# Mutating a minibinder against a CarD family regulator

The target is a CarD family transcriptional regulator from a Myxococcales bacterium.

Target sequence: MHNTFKVGDKAVYPAQGVTEVCGIENQDVAGTKHLVYVLRVLGTNRKIMVPTSKVQSVGLREVIDDNEVEKVYGVLRQRPRRNTHQTWNRRYRQYVEKIKTGSVMDVAEVMRDLYRLKYDKPLSFGERKMLDMARHLLVKELTVAKDTNEEKIEEELHSILTKDIPKRKIEALLQESEDF

Starting binder: QSLNAAASLSGEGVEVFLLFEKDGDEVEAYVSAFRGNGGNVQLEGTAPADENFEAKKEEFSKKVAAIAEKYADSDDYDAFKEDLEKAFKEFLQ

Folding the sequences together gives this model.
Amino acid sequence: MHNTFKVGDKAVYPAQGVTEVCGIENQDVAGTKHLVYVLRVLGTNRKIMVPTSKVQSVGLREVIDDNEVEKVYGVLRQRPRRNTHQTWNRRYRQYVEKIKTGSVMDVAEVMRDLYRLKYDKPLSFGERKMLDMARHLLVKELTVAKDTNEEKIEEELHSILTKDIPKRKIEALLQESEDF
Amino acid sequence: QSLNAAASLSGEGVEVFLLFEKDGDEVEAYVSAFRGNGGNVQLEGTAPADENFEAKKEEFSKKVAAIAEKYADSDDYDAFKEDLEKAFKEFLQ
């Protein structure tokens, strides 16, 4: 069954993040009537309109449930493969594609890979931007899914992602990032 | 308050939805455009809520309808996006 949303519901729009249904409107376009969701991107005033006929094709979905949250954590616990033979341009395209899928598991993979990489080397501007995007998307959804706050989610993800990283690397990076 | 205007060639794979929300001397404008097999275009901006707004809105709506018709059978997402962005930028001025 395709998802049907009501005003007040949360919905996830691929690459844009968690939205809230602000309204459901009838629009008459060239003699054809459309039932349209008006979505507000959480944390902003930005609006996105999605006709009900396009929900599946754009990948609009419900916020993940508790079982899916546990699967996300499972993905985050896995160590990424070494890709010593891949160029940044190839990796960048793969990350962009994963973000565009709207799959929470794909977003988690991007965040995991880049979050852990920062303990091996300073991240480039492009790597930092991609990490910030993946983290923002994942943290926002987990915060809503677990009905909690972003600070608690950030702490939890840090703990999961750094469990098998030597403390000396964690402490070294923390001192380098003291620009609050 | 929402002010809705939309332009589309129905069922041919291009649909464009417009939303205008007046806030004092400004109008917040949003564009959500969909091509059946292509990517989606989401635009936002602010236009003056002056005496020229309704004329500019009508002109923009006509350009959007023409763009939707032009790309109704096209696979060229990049060209569609560029034309729509250009029309929207002109509208916001």

All structures and mutation effects described here come from computation, not experiment.

## 1. S32F and F34R

The first candidate combines S32F and F34R, and predicted binding is much weaker than for the starting design, our baseline. On the binder's third strand, Ser32 hydrogen-bonds to the backbone of target Met49, while Phe34 rests against target Met49, Val50, Pro51 and Val58. The candidate has no reliable bound model. Losing the serine hydroxyl or placing a charge on that nonpolar patch could each be responsible.

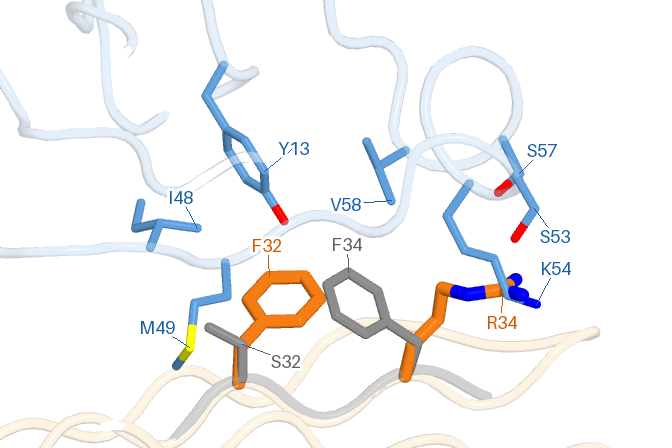
F34R and S32F overlaid on the baseline pose near target Met49 and Val58, with old side chains gray, new ones orange and target residues blue. Only one of the repeated predictions is pictured each time, with dashes for its possible hydrogen bonds; the description keeps to bonds found in a majority of the models.

## 2. A7G, S8N, F17L and Y30F

Together, A7G, S8N, F17L and Y30F are predicted to be strongly deleterious. Binder Ala7 and Ser8 have little contact to lose. Phe17, on the second strand, spans target Val29, His34, Val36, Met49 and Pro51, a surface leucine may cover poorly. Binder Tyr30 also gives up the hydroxyl that bonds to the backbone of target Asn45. No dependable complex emerges, and the effects cannot be separated.

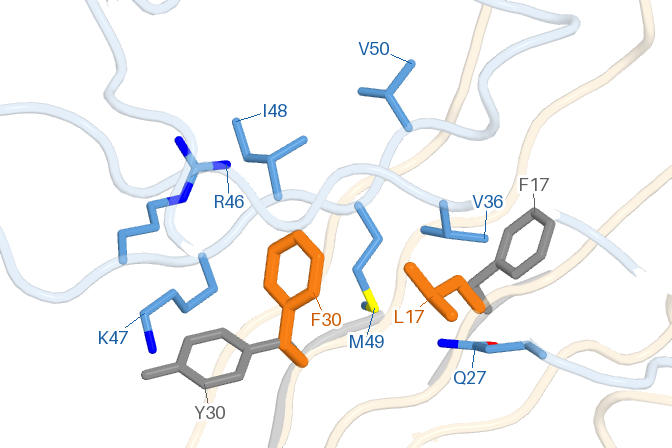
F17L and Y30F overlaid on the baseline pose near target Val36, Lys47 and Met49.

## 3. A7E

With A7E alone, predicted affinity is lower. Ala7, on the binder's first strand, has no persistent contact, and the glutamate only grazes target Gln27. Binder Gly36 even gains a backbone hydrogen bond to target Lys54, so the contacts do not explain the decline.

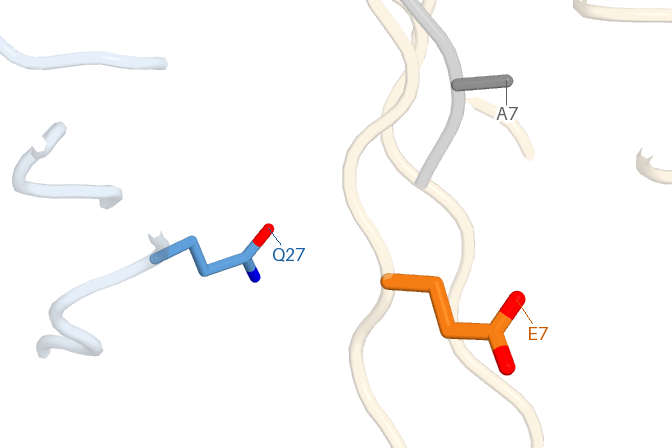
A7E beside target Gln27, with the old binder overlaid on the new pose.

## 4. E15R and E44D

Pairing E15R with E44D gives much weaker predicted binding. Binder Glu15 lies at the edge of target His34, Pro51 and Lys54, where arginine might be repelled by the lysine. Glu44, on the fourth strand, forms a salt bridge with target Arg46; aspartate keeps the charge but shortens the reach. The candidate cannot be placed with confidence, leaving either explanation open.

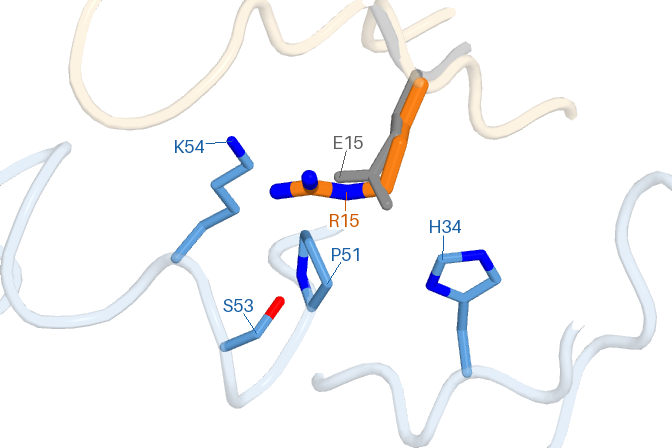
E15R overlaid on the baseline pose near target His34, Pro51 and Lys54.

## 5. L18F, S32R, Q42D and E44P

Predicted affinity is far lower with L18F, S32R, Q42D and E44P, and no convincing pose is found. Binder Leu18 is marginal to the interface, but Ser32 bonds to target Met49, Gln42 to target Tyr13, and Glu44 to target Arg46. All these polar contacts are put at risk together, and proline may also distort the fourth strand.

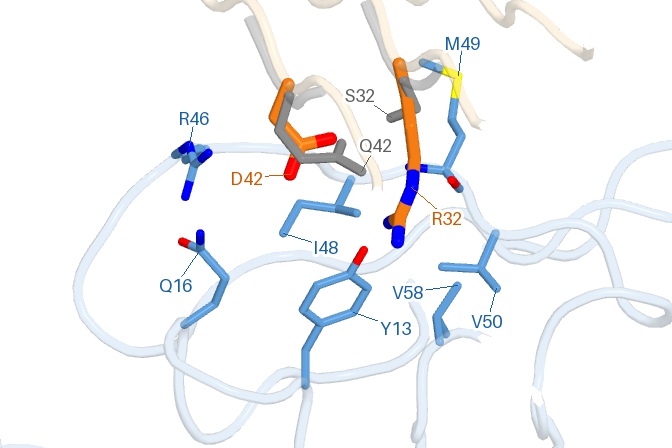
S32R and Q42D overlaid on the baseline pose near target Tyr13, Ile48 and Met49.

## 6. F17E and Q42I

F17E with Q42I is predicted to be highly deleterious. The first swaps the binder's ring for a charge against the largely nonpolar surface around target Val36, Met49 and Pro51. The second removes the amide that hydrogen-bonds to target Tyr13. Either could explain why no credible complex is modelled, and the starting design remains the baseline.

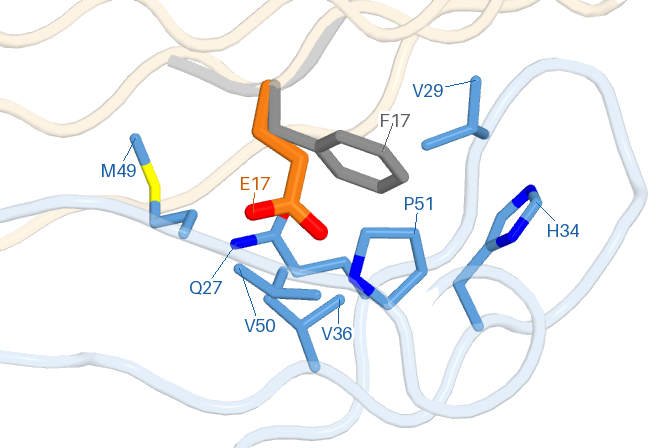
F17E overlaid on the baseline pose near target Val36, Met49 and Pro51.

## 7. F34Y

The single mutation F34Y is predicted to be beneficial. Binder Tyr34 still lies against target Met49, Pro51 and Val58, trades contact with Val50 for Lys54, and adds a hydrogen bond to the Met49 backbone. The likely advantage is a polar anchor gained while the aromatic ring is kept. This candidate becomes the baseline.

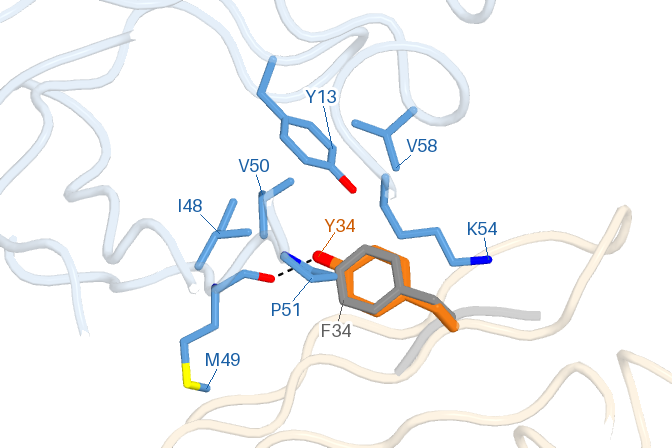
F34Y among target Met49, Pro51, Lys54 and Val58.

## 8. Y30F and E44S

Adding Y30F and E44S makes predicted binding stronger. Binder Phe30 loses the hydrogen bond to target Asn45 but lies against Asn45, Arg46 and Lys47. Binder Glu44, which in this baseline rests on target Arg46 without a salt bridge, becomes a serine that scarcely reaches it. These contacts offer no clear reason for the gain, but they suggest that the hydroxyl at position 30 is dispensable and that Y30F alone did not sink candidate 2. Both mutations are kept.

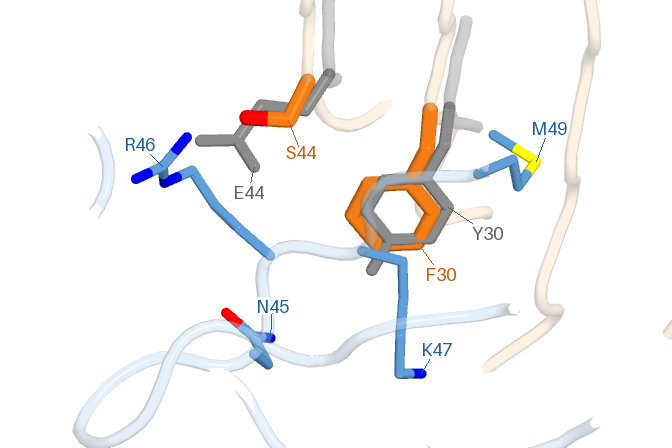
Y30F and E44S near target Asn45, Arg46 and Lys47.

## 9. S8G, E15L, N40H and S44D

For S8G, E15L, N40H and S44D together, predicted affinity is higher. Binder Gly8 loses a faint contact with target Val29, while Leu15 settles against target His34. On the fourth strand, His40 retains the hydrogen bond to target Tyr13 and adds packing on Tyr13 and Val58, and Asp44 forms a salt bridge with target Arg46.

Added nonpolar contact and charge pairing plausibly help, though no single mutation can be credited. Aspartate is evidently tolerated at 44 here, which points suspicion toward E15R in candidate 4. All four mutations enter the baseline.

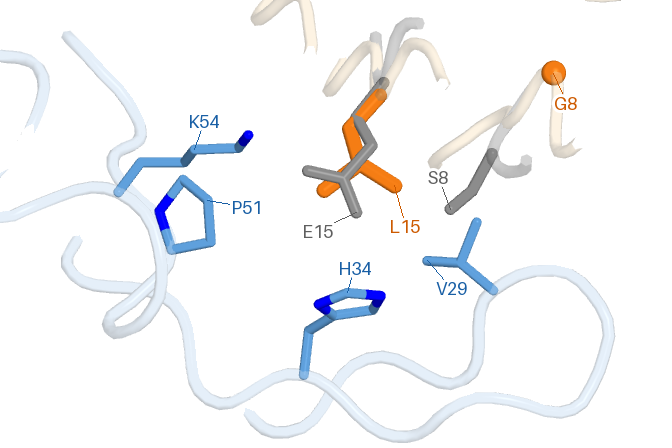
E15L and S8G near target Val29, His34 and Pro51.

## 10. A5K and L19Y

A5K plus L19Y is predicted to be deleterious. Binder Lys5 gains a salt bridge to target Glu25 but gives up alanine's contacts with Gln27 and Val29. Binder Tyr19 keeps leucine's contacts with target Lys47 and Met49 and reaches Val38. Meanwhile, binder Leu3 leaves target Glu25 and Gln27, and binder Glu21 stops packing on target Lys47. The larger side chains may gain contacts at their neighbors' expense.

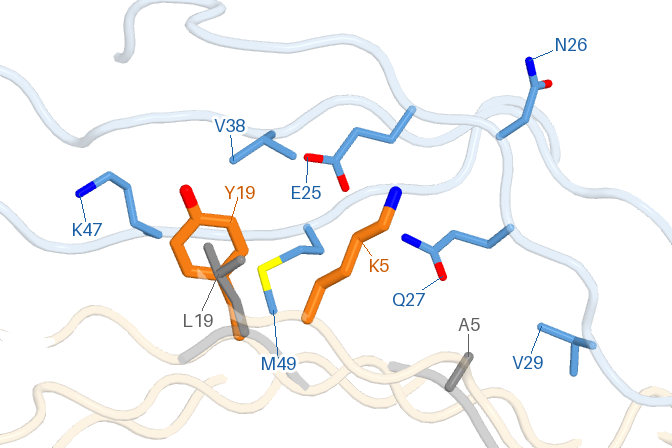
L19Y and A5K near target Glu25, Gln27, Val38 and Lys47.

## 11. Q1D, L15F, E21F and F30V

Predicted binding becomes much weaker with Q1D, L15F, E21F and F30V, and the bound arrangement is uncertain. Binder Gln1 has no lasting contact. Phenylalanine at 15 may crowd target His34, and at 21 it cannot keep the salt bridge to target Lys47. Valine at 30 is probably too small to cover target Arg46, Lys47 and Met49 as the ring does. Any of these could contribute.

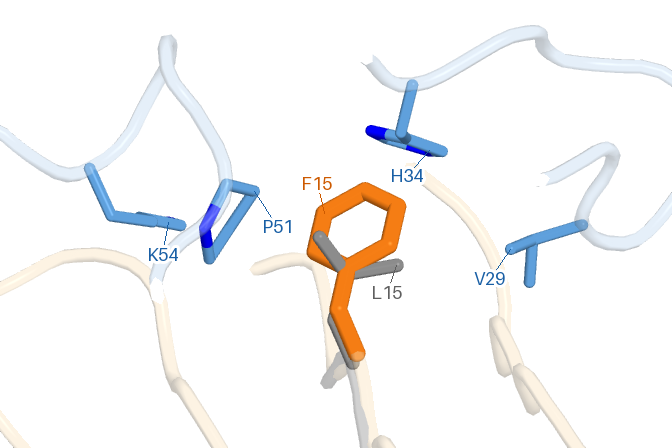
L15F overlaid on the baseline pose near target His34 and Pro51.

## 12. F30W, Y34H, Q42E and D44I

The combination of F30W, Y34H, Q42E and D44I has far lower predicted affinity. Binder Trp30 hydrogen-bonds to the backbone of target Asn45 but loses Met49. Binder His34 keeps the bond to target Met49 yet no longer packs on Met49, Lys54 or Val58. Binder Glu42 still bonds to target Tyr13 and adds a backbone hydrogen bond with Arg46, while binder Ile44 forfeits the Arg46 salt bridge. The new hydrogen bonds apparently cannot offset the lost packing and charge pairing.

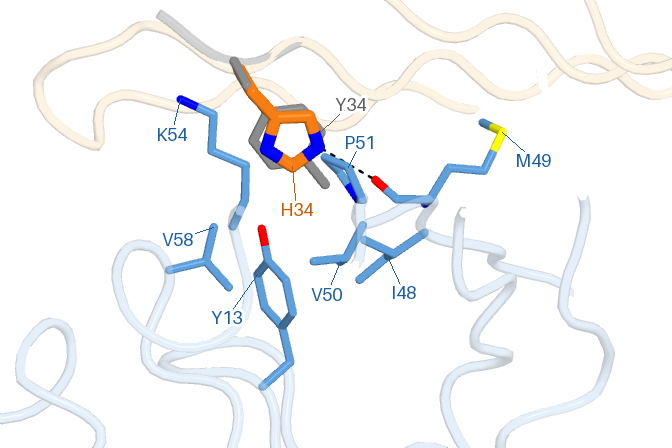
Y34H among target Met49, Val50, Pro51 and Val58.

## 13. Y34M

On its own, Y34M is predicted to be strongly deleterious. Binder Met34 touches only target Pro51 and Val58, and the hydrogen bond to target Met49 disappears. The binder shifts, losing packing at Leu3, Glu21 and Phe30 too. Since phenylalanine supports the interface without that bond, the flat, rigid ring probably matters as well as the hydroxyl.

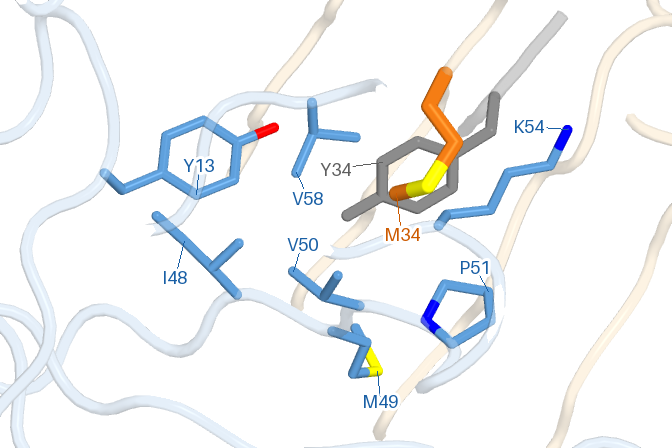
Y34M near target Met49, Pro51 and Val58.

## 14. Q1M, E28D, V31E and R35K

With Q1M, E28D, V31E and R35K, predicted binding is much weaker, and no trustworthy pose results. None of these binder positions has substantial target contact, so the contacts leave the outcome unexplained. One possibility is that replacing nonpolar, strand-favoring Val31 with glutamate destabilizes the strand carrying Phe30, Ser32 and Tyr34.

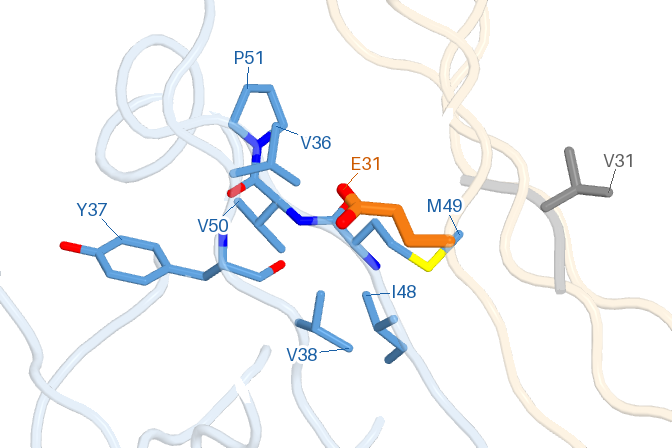
V31E overlaid on the baseline pose near target Val38, Ile48 and Met49.

## 15. H40N

The reversion H40N is predicted to be neutral. Binder Asn40 keeps the hydrogen bond to target Tyr13 but loses histidine's packing on Tyr13 and Val58. That packing therefore seems to add little, and the gain in candidate 9 probably comes from its other mutations. The baseline retains His40.

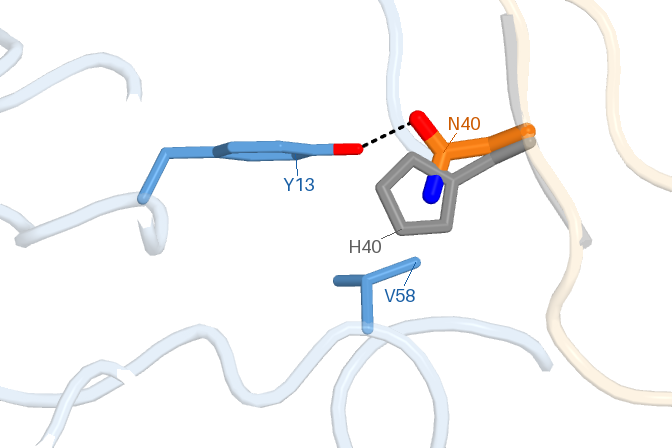
H40N beside target Tyr13 and Val58.

## What the predictions favor

Candidate 9 is the best design overall, with a confidently modelled interface and much stronger predicted binding than the start. It carries S8G, E15L, Y30F, F34Y, N40H and E44D.

Final binder: QSLNAAAGLSGEGVLVFLLFEKDGDEVEAFVSAYRGNGGHVQLDGTAPADENFEAKKEEFSKKVAAIAEKYADSDDYDAFKEDLEKAFKEFLQ

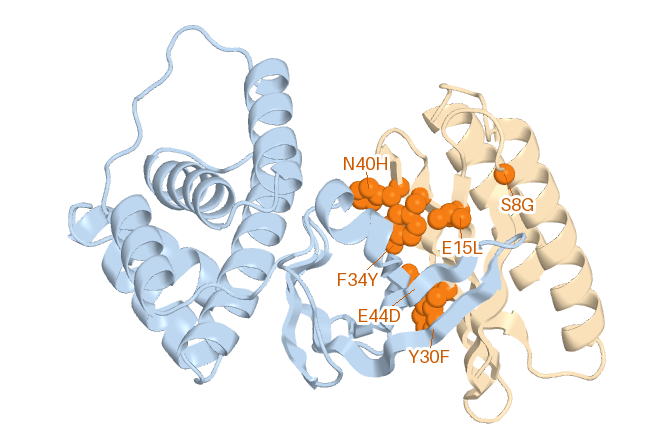
The final complex, with the target pale blue, the binder pale orange and side chains that differ from the start as orange spheres.

The predictions favor a binder that covers the target's Lys47–Pro51 stretch with nonpolar side chains, here Phe17, Leu19, Phe30 and Tyr34, and hydrogen-bonds to the target's Met49 backbone through Ser32 and Tyr34. The clearest preference is at binder position 34, where tyrosine beats both phenylalanine and methionine.

Around this core, the favored design places leucine at 15 against target His34, and acids at 21 and 44 opposite target Lys47 and Arg46. Target Tyr13 takes hydrogen bonds from binder Gln42 and from either histidine or asparagine at 40.

The predictions argue against methionine at binder position 34 and glutamate at 7. On weaker evidence from combined mutations, they also discourage charges at 17, 31 or 34, bulk at 32, smaller side chains at 17 or 30, and enlarging Ala5 and Leu19 together.